# Shaping a nanobody against an RHS repeat protein

The target is an RHS repeat-associated core domain-containing protein from Enterobacterales, possibly a single domain of it.

Target sequence: MHPDPIGLAGGINLYSYVPNPLSWSDPLGLKPCAPTGEFDRINVGKVYRVIRPDEDPLSGLFSLNPNNIKTAAGHVTSGSRSPSQFISATKDLSIAEKWTAKTGNRIVEIDLNKVPGGAIDISSPKGLDLLGNDFARRLAKGSAEVLFDAPVPAGAINIIK

Starting nanobody, numbered sequentially along the chain: QWQLVESGGGLVQAGGSLRLSCTASGFTNNIIYIGWYRQTAGNEREWVAWITGRGITNYADSVKGRFTISRDNAKNTVYLQMNSLKPEDTAVYYCAANVYSERRGTSKLYWGQGTPVTVSS

Folding the sequences together gives this model.
């Protein structure tokens, strides 16, 4: 199954360059051959994110570019160079603590019980296999990474440091 | 070039209702969400609600069950229906658009001028 034979027609933000009407994030919707369809979701427990200084966890967490539809492997390997529809977090608080020790950025705890749809587990054994790319596997395993493919509601977020 | 134009603020008795409107125009980048914030004198702006392009909504605990955010895409307008208003809802209400900039590689909040709401007892 190929999600979209034109590739990222849904990843191309055609609305950004039209003077009218307004371009909204996520104009095409993600159904059903979404890049995350085969990954397991986790819906309980806690995950952690080191947030940027400009993020306001009291209002929620959002991907920077919801219209840039990437595979999980594409997201993991491109990092901040090409923001995607995903929001990254880690299952491992100690990884988040190491990252913030260098930057001083805040850590938030996300209660998956309060996140509709949970998080996509790309760092489980199955998730690592599905990434299909050794570089992506190394990065995702090293960060114990999970992905959100929708905004994280404010009620699920606690600032812990 | 871009605009966020709020309307609908005013004076209302406790228990009453108001509907705020925010019309967005002139944004050439993707809007991640449009939302409402409010500010009382001497305090920082407080988040109230947001709505995304998919129609996903979220609310601050202090307004859940009383306020409803909605969107009319044909008019590029977002509404905040405020019911069961309390004196503590008195504030200046700001429309905000969270917009991704490819040039910067980040997002930024853009603010309207604000519309005052006073809830009297």

All structures and binding outcomes here are computational estimates, and none has been measured.

## CDR2 and CDR3 at the edge of the interface

Trial 1 changes T to I at position 57, in the nanobody's CDR2. Our calculations indicate that this is roughly neutral toward complex formation. Neither side chain makes a lasting contact with the target, so the extra hydrophobic surface apparently has nothing to cover. The parent sequence, meaning the best design so far, keeps T57.

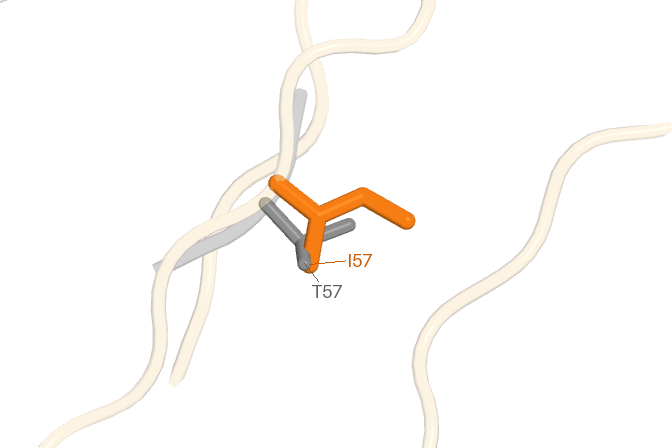
T to I at position 57, with the old side chain gray and the new one orange; target residues, blue in other close-ups, are too distant to appear. Only one of the repeated predictions is pictured each time, with dashes for its possible hydrogen bonds; the discussion ignores those that don't recur across predictions.

Trial 2 changes T to Y at position 106, in CDR3, and is expected to weaken binding. T106 only grazes target L64, and with tyrosine the model cannot place the nanobody reliably. The ring may be too bulky for this edge, and T106 stays.

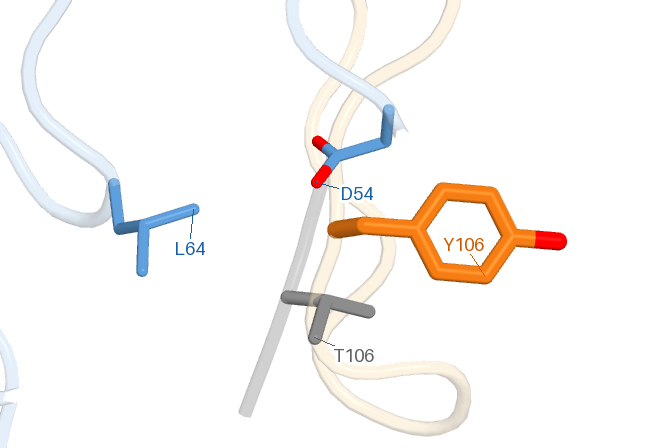
T to Y at position 106, with target D54 and L64.

Trial 3, S to F at position 107, gives a variant to drop: it is predicted to bind far worse. This CDR3 serine lightly touches target D54 and L64, whereas the variant has no dependable bound arrangement. A large nonpolar ring is plausibly a poor neighbor for an aspartate, which prefers water or hydrogen bond donors.

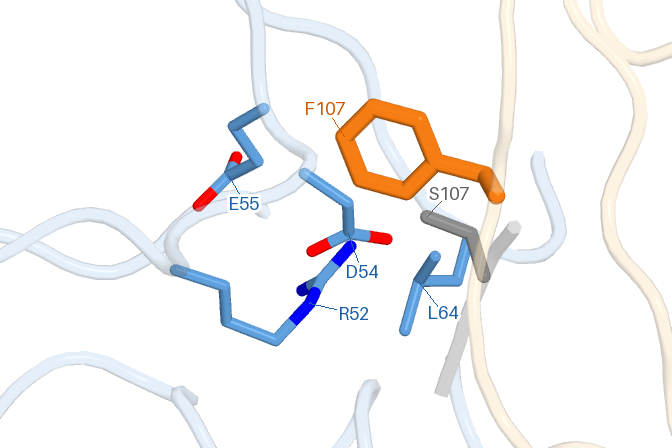
S to F at position 107, with target R52, D54, E55 and L64.

With the change of I to N at position 51 in trial 4, predicted affinity falls sharply. I51, in CDR2, makes only marginal contact with target W24, yet the variant's placement becomes uncertain. The contacts do not explain so large an effect; perhaps the isoleucine supports the nanobody's own fold. It is retained.

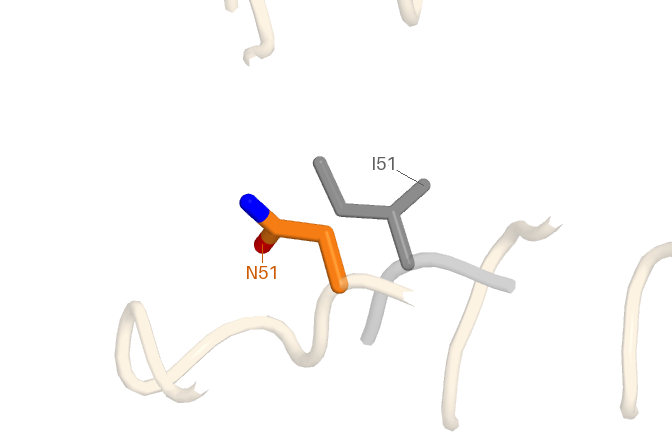
I to N at position 51, with no target residue near enough to draw.

Trial 5 changes I to Y at position 56, and in the calculations it looks like a large improvement. In CDR2, I56 scarcely reaches target P151, while Y56 rests against both A150 and P151. Nanobody T52 also gains a contact with target F62. Aromatic rings pair well with proline, so tyrosine probably covers this small nonpolar patch better than isoleucine can. Y56 joins the parent sequence.

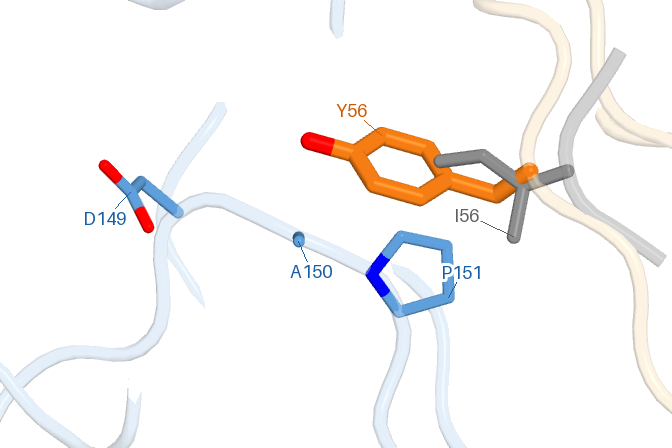
I to Y at position 56, with target D149, A150 and P151.

## Around target F62, L64 and P151

Trial 6 changes T to S at position 52. Our calculations indicate that this strongly disfavors complex formation. T52 lies against target F62, and the serine variant yields no trustworthy complex. Serine keeps the hydroxyl but lacks the methyl group, which suggests that the methyl helps either to meet the ring or to shape CDR2. The parent sequence keeps T52.

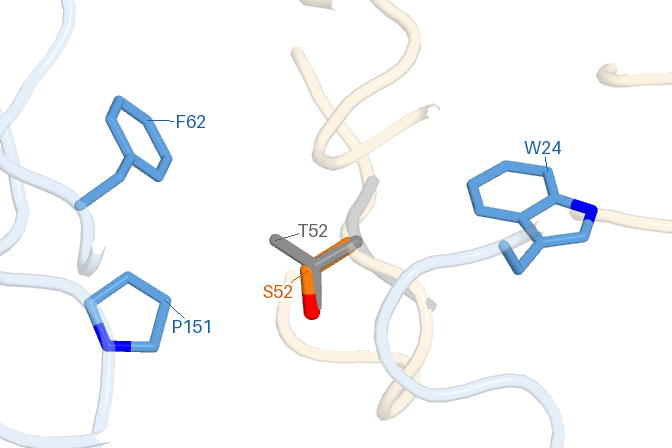
T to S at position 52, with the variant overlaid on the parent's pose beside target W24, F62 and P151.

In trial 7, Y to W at position 100 is expected to weaken binding greatly. Y100, in CDR3, sits against target L64 and N65; with tryptophan, no convincing binding geometry emerges. Aromatic character alone seems insufficient, perhaps because the wider double ring fits poorly or lacks the hydroxyl. Y100 stays.

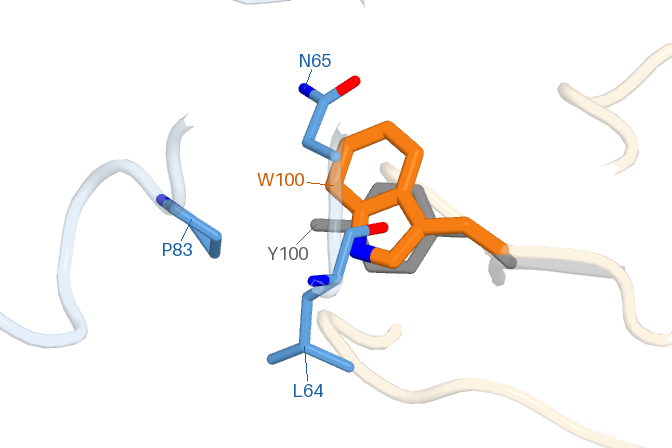
Y to W at position 100, with target L64, N65 and P83.

Trial 8, Y to H at position 56, is one to drop, with weaker predicted binding. Histidine still meets target A150 and P151, so the identity of the partners does not explain the loss. Its smaller, more polar ring may simply cover them less well.

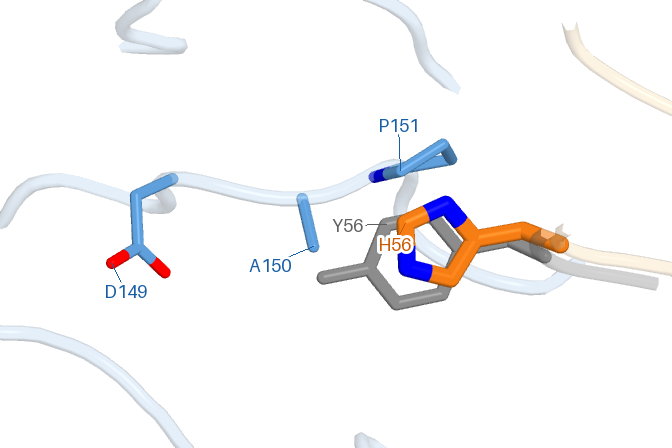
Y to H at position 56, with target D149, A150 and P151.

With Y to I at position 100 in trial 9, affinity is expected to decrease steeply. Isoleucine keeps the contact with target L64 but loses N65, and the nanobody shifts on the target. A short, branched side chain probably cannot span the surface that tyrosine covers. The change is discarded.

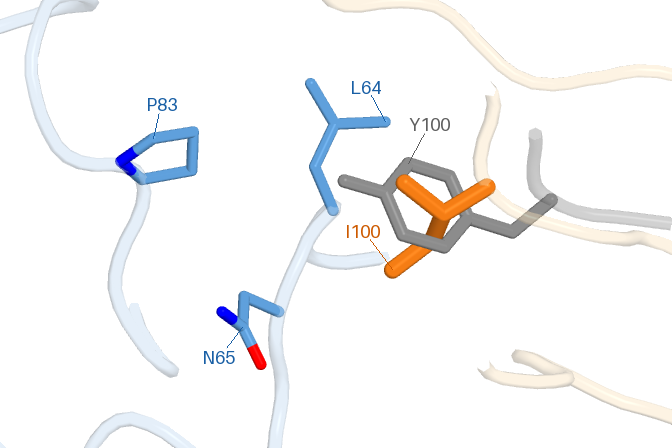
Y to I at position 100, with target L64, N65 and P83.

## CDR1 and CDR2 near target W24 and F62

Trial 10 changes G to N at position 53, and in the model it looks like a step backward. G53, in CDR2, brushes target W24, D26 and P27. The variant binds in a shifted position, with N53 just reaching target P66 and N67, and nanobody I34 loses its contact with W24. Glycine may be needed for its small size or its backbone freedom, and it is retained.

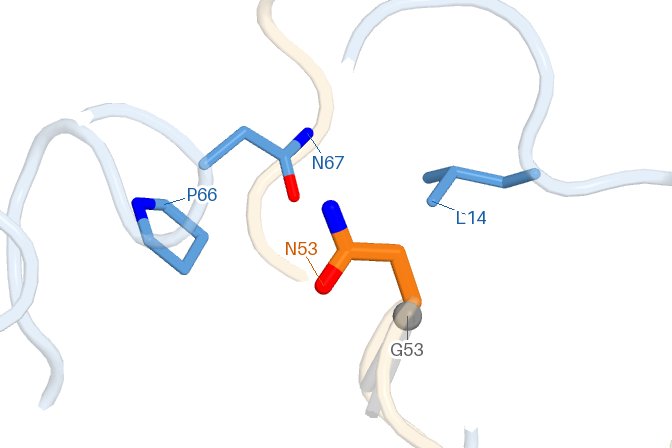
G to N at position 53, with the parent overlaid on the variant's pose beside target L14, P66 and N67.

Trial 11 changes I to Q at position 31, in CDR1. Our calculations indicate that this heavily disfavors complex formation. I31 nestles against target L22 and W24, while its backbone hydrogen bonds to S23 and S25. The glutamine variant cannot be positioned with confidence. Since glutamine could offer the same backbone groups, the likelier cause is a polar amide facing nonpolar neighbors. I31 stays.

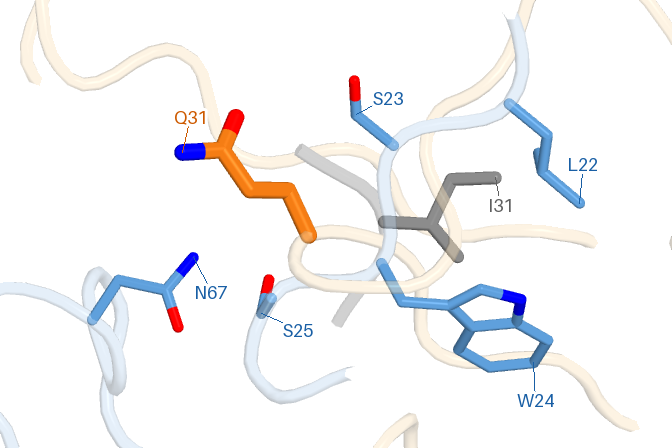
I to Q at position 31, with the variant overlaid on the parent's pose beside target L22, S23, W24, S25 and N67.

In trial 12, I to L at position 32 is expected to weaken binding severely. I32, also in CDR1, fits against target F62 and L64, and leucine leaves the bound arrangement unresolved. The two side chains are similar in size and hydrophobicity but branch at different carbons, so shape appears to matter here. The parent sequence keeps I32.

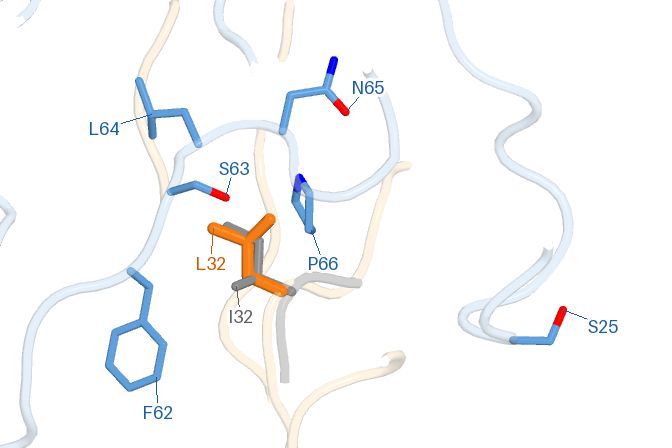
I to L at position 32, with target S25 and the stretch from F62 to P66.

Trial 13, W to S at position 50, gives a variant to drop, computed to bind far worse. W50, in CDR2, lies across target S59, F62 and P151 and hydrogen bonds to the backbone of S59. With serine, the model finds no reliable complex. So short a side chain presumably can neither bridge these two target segments nor reach that backbone.

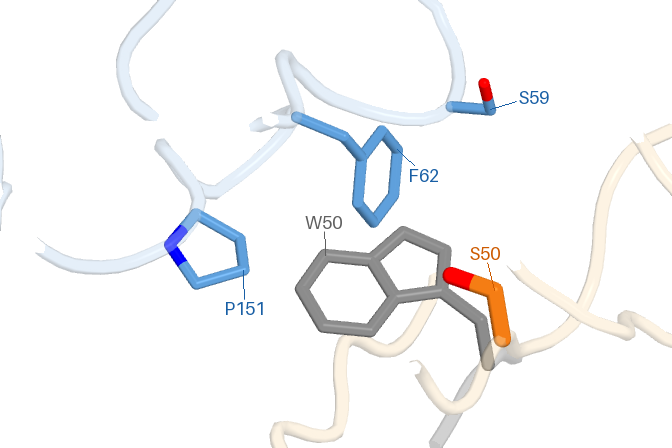
W to S at position 50, with target S59, F62 and P151.

## CDR3 near target D54, L64 and P83

With S to G at position 107 in trial 14, modelled affinity decreases by a wide margin. In the current parent sequence, S107 hydrogen bonds to target D54 through both its backbone and its side chain. Glycine only skims D54 and L64. Removing the hydroxyl eliminates a donor, and added flexibility may undo the backbone bond as well. S107 is kept.

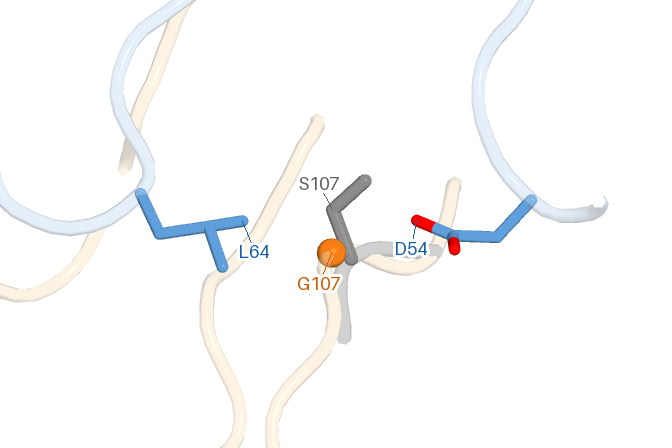
S to G at position 107, with target D54 and L64.

Trial 15 changes S to D at position 101, and the prediction looks like an improvement. Neither residue at this CDR3 position touches the target consistently, so direct contacts do not explain the gain. The nanobody does shift, and its Y100 again reaches target P83, as it did at the start. An indirect effect on loop conformation is possible. D101 joins Y56 in the parent sequence.

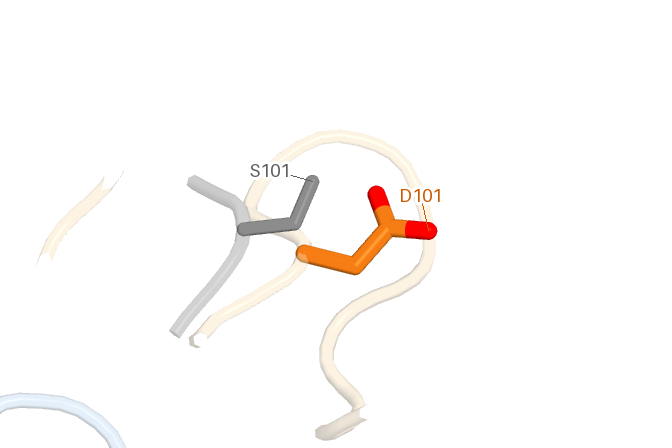
S to D at position 101, with no target residue near enough to draw.

Trial 16 changes Y to M at position 100. Our calculations indicate that this strongly disfavors complex formation. Methionine preserves the contacts with target L64 and N65 but gives up P83, and the binding orientation moves. A flexible chain seems a poor substitute for a flat, rigid ring, and Y100 stays.

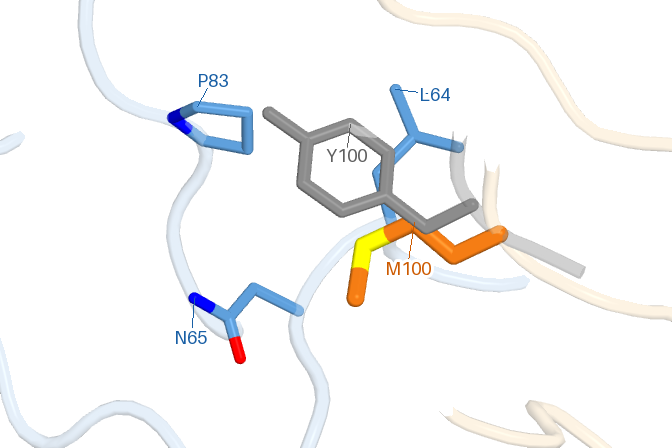
Y to M at position 100, with target L64, N65 and P83.

In trial 17, Y to L at position 100 is expected to make binding much weaker. Leucine meets target L64 but neither N65 nor P83, and the nanobody is displaced. Together with tryptophan, isoleucine and methionine, this points to a need for tyrosine's particular shape, and perhaps its hydroxyl. The change is discarded.

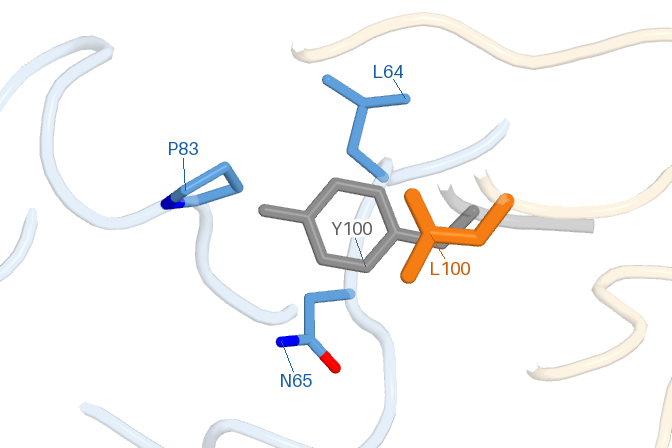
Y to L at position 100, with target L64, N65 and P83.

## The interface as a whole

The best design carries I to Y at position 56 and S to D at position 101. It is predicted to bind far better than the starting nanobody, and its interface is modelled with confidence.

Final sequence: QWQLVESGGGLVQAGGSLRLSCTASGFTNNIIYIGWYRQTAGNEREWVAWITGRGYTNYADSVKGRFTISRDNAKNTVYLQMNSLKPEDTAVYYCAANVYDERRGTSKLYWGQGTPVTVSS

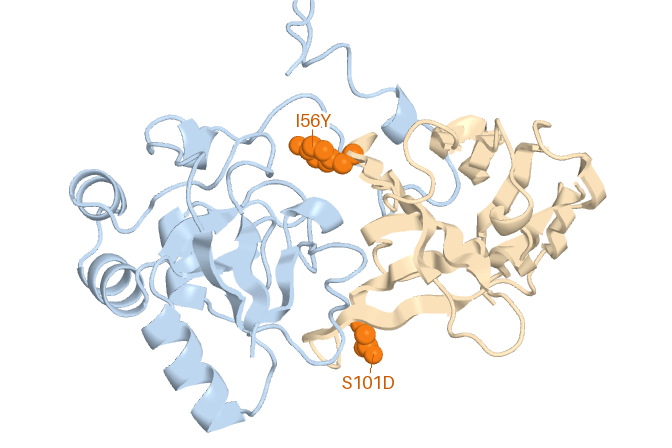
The final complex, with the target pale blue, the nanobody pale orange and the side chains that differ from the start as orange spheres.

The predictions favor closely fitted nonpolar and aromatic side chains on a target surface made mostly of loops. In CDR1, they favor isoleucine at position 31 against target W24 and at position 32 against F62 and L64. In CDR2, they favor W50 across target S59, F62 and P151, T52 beside F62, and tyrosine at position 56 over A150 and P151. In CDR3, they favor Y100 along target L64, N65 and P83, serine at position 107 to hydrogen bond with D54, and aspartate at position 101 for reasons that remain unclear. Nanobody Y33, I34, W47, N58 and R71 also make contacts, although no trial tests them.

The predictions argue against large rings at nanobody positions 106 and 107, polar amides at 31, 51 and 53, and smaller side chains at 50, 52, 56 and 107. Even conservative changes, such as leucine at position 32 or tryptophan at position 100, carry a large predicted cost.